The starting design is an antibody Fv set against a START-like domain-containing protein from Bacteroidota.

Target: MSAYKKFTLEYGFKTTPRLLYTAISTPEGLSRWFADMVMTEEDDIFTFKWEDSEQKARLTRFKENEFVQFTWLDDERGERFIEMHIQNEPVSSEVALIITDHSEDIDLDFSQRIWDAQVKKLQRLFNA

Starting design: VH: QVQLVQSGAEVKKPGASVKVSCKAFGYTFTFAAIHWVRQAPGQGLEWVGWILLLEDFGRYAQKFQGRVTMTRDTSISTAYMELSRLRSDDTAVYYCARTLSPRIGSAFGYWGQGTMVTVSS VL: DIQMTQSPSSVSASVGDRVTIACQASQSISNRLNWYQQRPGKAPQLLIYKASTLQSGVPSRFSGSGSGTDFTLTINSLQPEDFATYYCQQYKKLPLTFGGGTKLEIK

All structures and effects described here are computed, from predicted complexes judged at their interface, and none is measured. Numbering is sequential along each chain. Binder residues are marked VH or VL, and unmarked residues belong to the target.

CDR-H1 and CDR-H2 lie along the target helix carrying D109, F110 and R113. CDR-H3 reaches target W50 and W72, and its VH R103 forms a salt bridge with D101. VL R32 and VL K92 pair with target E104, while VL L94 rests against I106. Each design is made from the best one so far, called the reference, and compared with it.

## Design 1

What does VL R32F+S56H+Y91S+L94Y, spread over all three light-chain CDRs, do to binding?

Result: The design is predicted to bind more tightly and becomes the reference. VL Y94 keeps the contact with I106 and adds a hydrogen bond to its backbone, which a leucine side chain cannot make. VL H56 lies against D52, which serine only grazed. VL F32 packs against A3, Y4 and E104 but gives up a hydrogen bond to Y4 and the salt bridge to E104. VL position 91 stays marginal. All four mutations carry forward, though this comparison cannot divide the credit.

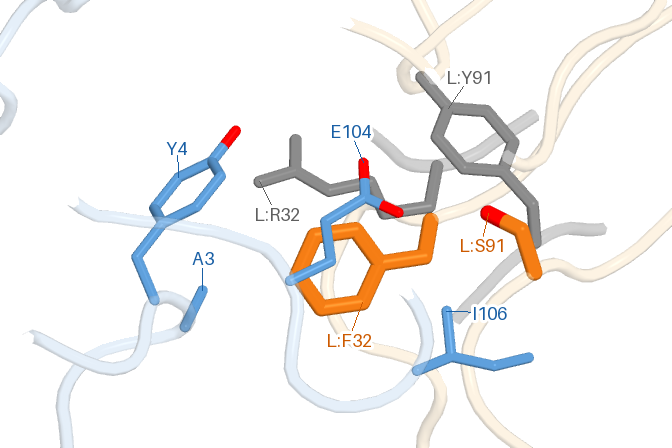
VL R32F+Y91S near target A3, Y4, E104 and I106, with old side chains gray, new ones orange and target residues blue. In every panel, a dashed line is a polar contact in that particular model; the description keeps to bonds found in a majority of the models.

## Design 2

How does VH F57D+T99I+R103T, in CDR-H2 and CDR-H3, fare alongside VL K92V in CDR-L3?

Result: It is predicted to bind far more weakly, and no reliable pose emerges. In the reference, VH R103 touches W50, Q55 and I82 and pairs with D101; threonine has neither its reach nor its charge. VH F57D also puts an acid where a ring met acidic D109. Either could hurt, but neither is isolated.

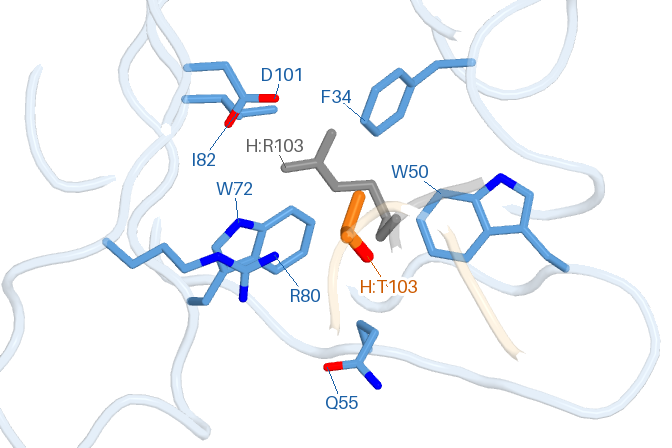
VH R103T with target W50, Q55, I82 and D101.

## Design 3

What happens with VH P102M alone, in CDR-H3?

Result: This mutation is predicted to weaken binding greatly. The proline sits against target W50, and with methionine the complex cannot be placed with confidence. Both are nonpolar, so proline's compact ring or its restraint on the backbone is probably what matters.

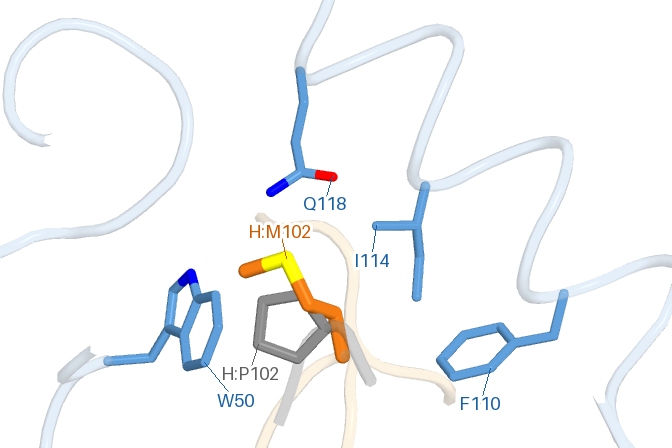
VH P102M among target W50, F110, I114 and Q118.

## Design 4

Further along that loop, what is the effect of VH G105S?

Result: The design is predicted to bind much more weakly. The glycine backbone hydrogen-bonds to D107 in the reference, and the variant offers no dependable pose to compare. Glycine may permit a loop shape that residues with side chains adopt less easily.

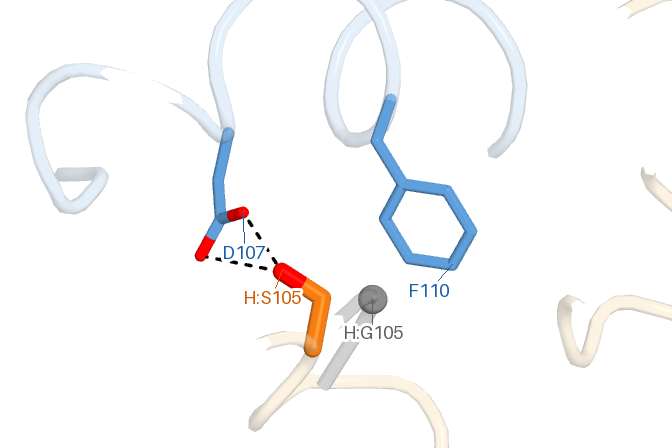
VH G105S beside target D107 and F110.

## Design 5

What follows from VH F57W+P102W+R103D+G105Y, in CDR-H2 and CDR-H3?

Result: The combination is predicted to weaken binding sharply, leaving the pose uncertain. Aspartate replaces the positive partner of target D101, which plausibly turns attraction into repulsion. Large rings in place of the loop's proline and glycine may add crowding.

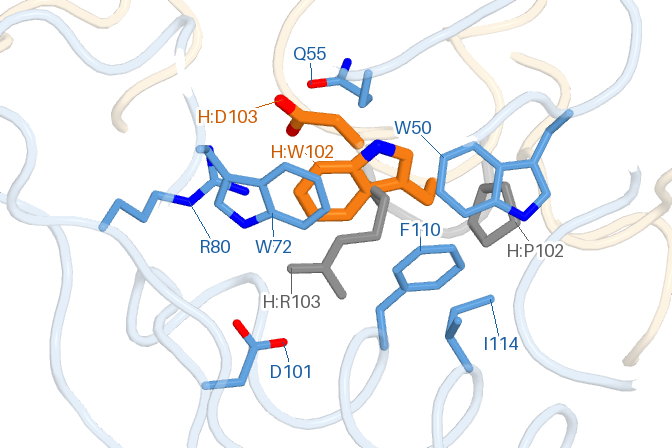
VH R103D+P102W with target W50, W72, D101 and F110.

## Design 6

In CDR-L3, how does VL Y94I compare with the reference?

Result: It is predicted to bind far more weakly. Isoleucine still contacts I106 but cannot hydrogen-bond to its backbone. Elsewhere, VH F31 loses K121 and VL K50 gains a salt bridge to E104. Nonpolar contact alone seems a poor substitute for tyrosine's ring and hydroxyl.

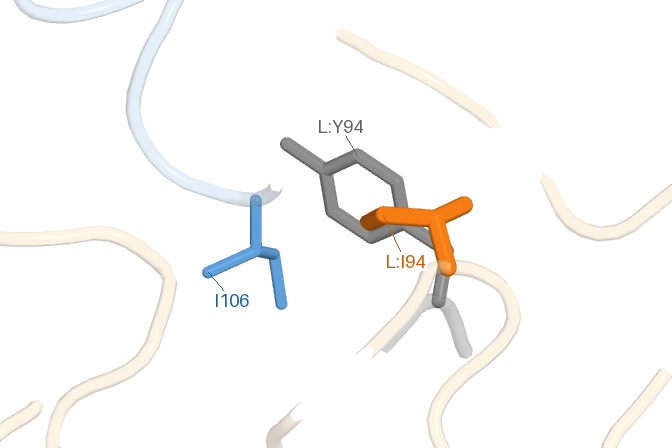
VL Y94I next to target I106.

## Design 7

What comes of VH L52H+R98W+R103K, in CDR-H2 and CDR-H3, with VL S30F in CDR-L1?

Result: These mutations are predicted to weaken binding greatly, and no trustworthy pose is found. Tryptophan cannot keep the salt bridge from VH R98 to E51, and histidine brings polarity where VH L52 met F110. Lysine retains the charge of VH R103 but lacks its broad, flat tip. Their separate costs are unknown.

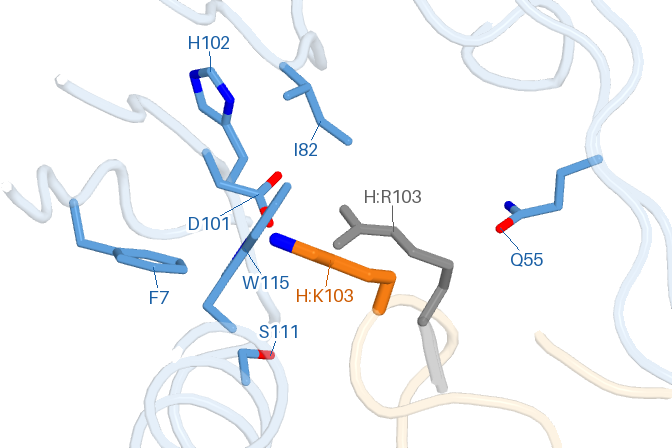
VH R103K, laid onto the reference pose, near target Q55, I82, D101 and W115.

## Design 8

How does binding respond to VH Y27M+L100Y+P102K+R103L, in CDR-H1 and CDR-H3?

Result: The design is predicted to bind much more weakly, again without a settled pose. It replaces the proline against target W50 and removes the charge facing D101, both likely contributors. VH L100 bonded to S53 through its backbone and VH Y27 only brushed E51, so those mutations are harder to judge.

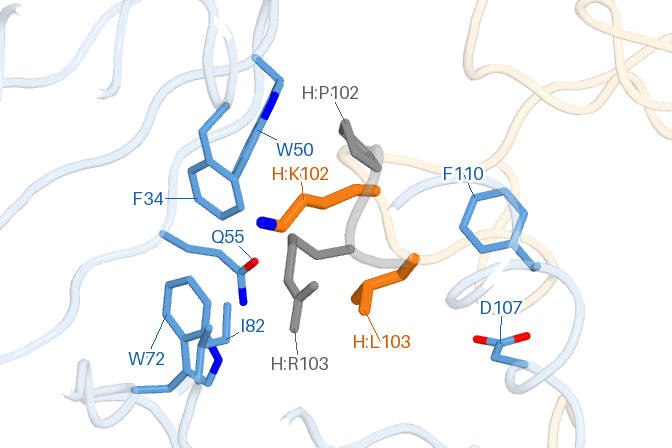
VH R103L+P102K, laid onto the reference pose, near target W50, W72 and F110.

## Design 9

What does VH S106N do in CDR-H3?

Result: It is predicted to weaken binding by a wide margin. Asparagine keeps the hydrogen bond to D107 and adds packing there, while VH P102 and VH R103 gain contacts. However, VH F31 loses Q118 and K121, and VH R59 loses its salt bridge to D109. The larger side chain may shift how VH sits along the helix.

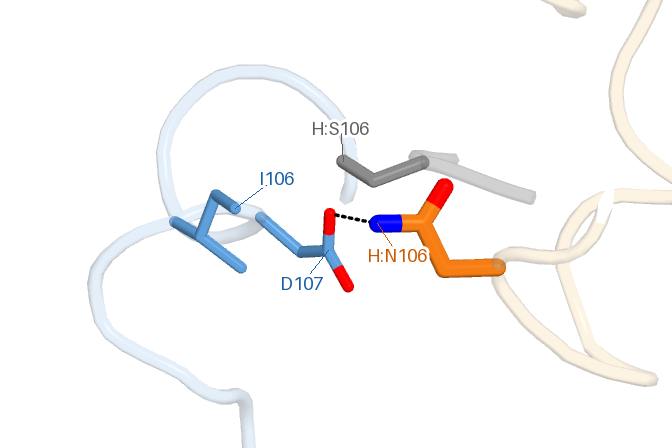
VH S106N beside target I106 and D107.

## Design 10

What happens when VL F32R returns CDR-L1 to its starting sequence?

Result: The reversion is predicted to strengthen binding, and this design becomes the reference. Arginine gives up the ring's contacts with A3 and Y4 but forms salt bridges to both E104 and D107. Among other shifts, VL K92 pairs with E104 again and VH Y110 hydrogen-bonds to D52. A positive charge appears to suit this acidic patch, suggesting that Design 1 gained despite VL R32F.

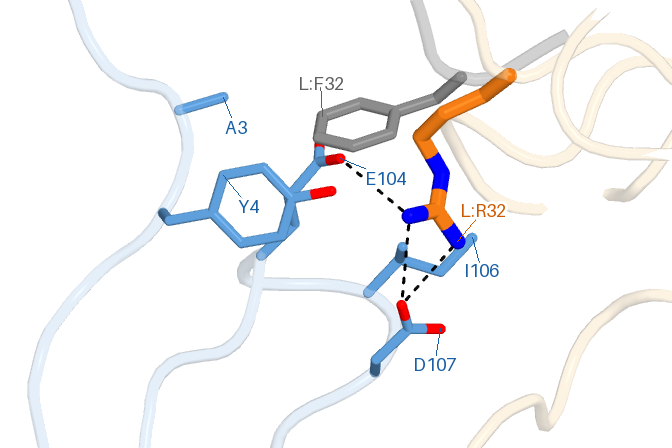
VL F32R with target A3, Y4, E104 and D107.

## Design 11

What difference does VH F57Y make in CDR-H2?

Result: The design is predicted to bind about as tightly, so the reference keeps phenylalanine. Tyrosine preserves the packing against D109 and R113 and adds a hydrogen bond to D109. That bond may merely replace ones made with water.

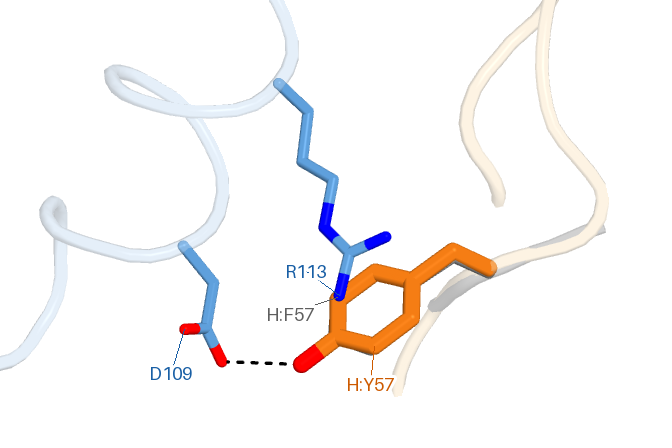
VH F57Y against target D109 and R113.

## Design 12

How does VH L52V+S101I+P102I+G105H, in CDR-H2 and CDR-H3, turn out?

Result: It is predicted to bind far more weakly. Neither isoleucine keeps its predecessor's contact with target W50, and VH R103 loses W72. The shorter VH V52 holds F110 but misses R113, and VH H105 finds no stable partner. Branched side chains may fit this loop poorly, although the four effects cannot be separated.

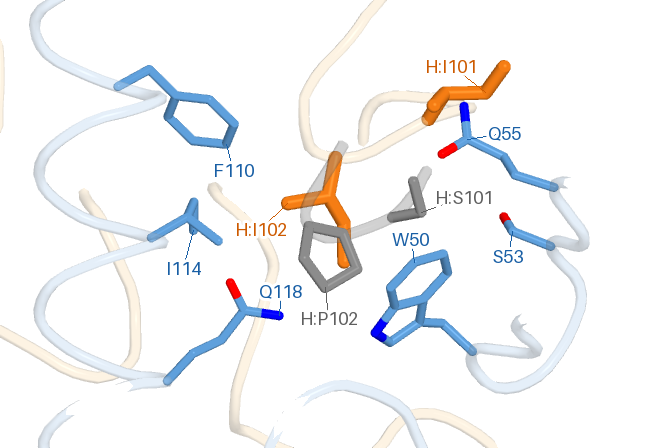
VH P102I+S101I near target W50, Q55, F110 and I114.

## Design 13

What is the outcome of VH S106K in CDR-H3?

Result: Lysine is predicted to weaken binding greatly, and the pose is unresolved. The serine only skims D107 in this reference. Since asparagine also fares badly here, limited room probably outweighs any attraction to that acid.

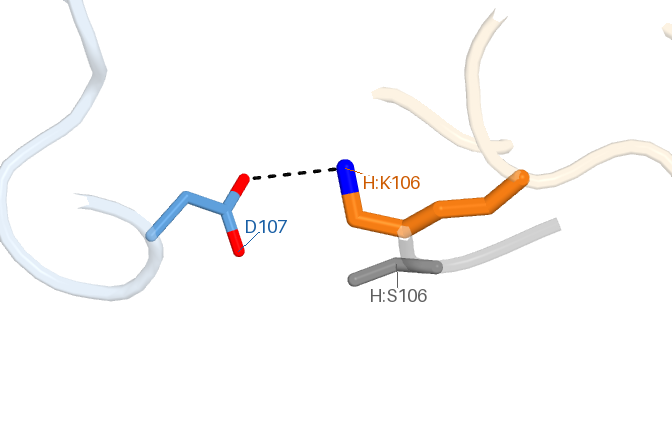
VH S106K beside target D107.

## Design 14

What does VH L52S+L54A+G105S, in CDR-H2 and CDR-H3, do together with VL H56S in CDR-L2?

Result: The design is predicted to bind much more weakly. VH S52 loses F110 and scarcely reaches R113, VL S56 has little contact with D52, and VH position 54 remains peripheral. VH S105 hydrogen-bonds to D107 and touches F110, yet the same mutation alone was unfavorable in Design 4. Lost packing and the missing glycine may both contribute.

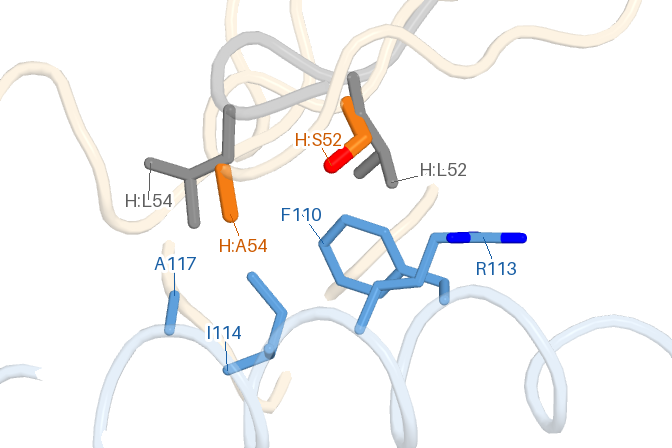
VH L52S+L54A with target F110, R113, I114 and A117.

## Design 15

How does VH Y27L+G105V with VL R32L+Y94H, in the first and third CDRs of each chain, compare?

Result: It is predicted to bind more weakly. VL L32 still touches E104 but loses both salt bridges, and VL H94 touches I106 without the backbone hydrogen bond. VH V105 adds packing against D107 and F110, while VH L27 stays at the edge. The lost polar interactions plausibly outweigh the new packing.

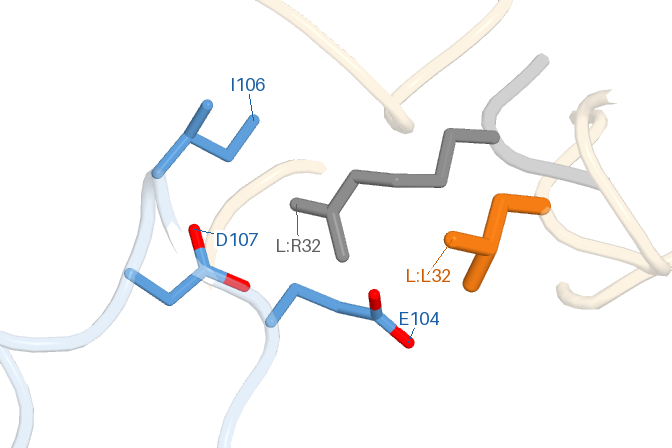
VL R32L near target E104, I106 and D107.

## The final design and what the target favors

The best overall is Design 10, which carries VL S56H+Y91S+L94Y and is predicted to bind far more tightly than the start, with a confidently modelled interface.

Final design: VH: QVQLVQSGAEVKKPGASVKVSCKAFGYTFTFAAIHWVRQAPGQGLEWVGWILLLEDFGRYAQKFQGRVTMTRDTSISTAYMELSRLRSDDTAVYYCARTLSPRIGSAFGYWGQGTMVTVSS VL: DIQMTQSPSSVSASVGDRVTIACQASQSISNRLNWYQQRPGKAPQLLIYKASTLQHGVPSRFSGSGSGTDFTLTINSLQPEDFATYYCQQSKKYPLTFGGGTKLEIK

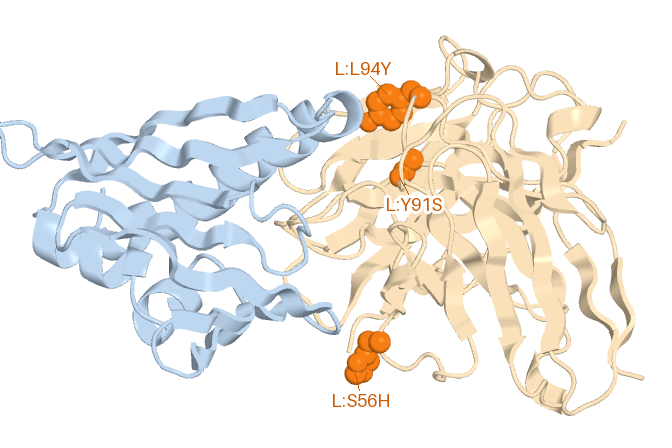
The whole final complex, with the target pale blue, the binder pale orange and the side chains of VL S56H+Y91S+L94Y as orange spheres.

The predictions favor a binder that meets this target's acids with positive side chains: VL R32 and VL K92 at E104, VH R103 at D101, VH R98 at E51 and VH R59 at D109. Of these, only VL R32 is tested alone, though every design replacing VH R103 fares far worse.

They also favor tyrosine at VL 94, which both packs against I106 and bonds to its backbone. Along the helix, the models keep nonpolar VH L52 on F110 and accept either phenylalanine or tyrosine at VH 57. The individual value of VL H56 and VL S91 remains unclear.

In CDR-H3, the predictions favor proline at VH 102 against target W50, glycine at VH 105 and a small serine at VH 106. They argue against enlarging these residues or trading salt bridges for nonpolar contact, and they suggest that an added contact is worth little if the rest of the interface loosens.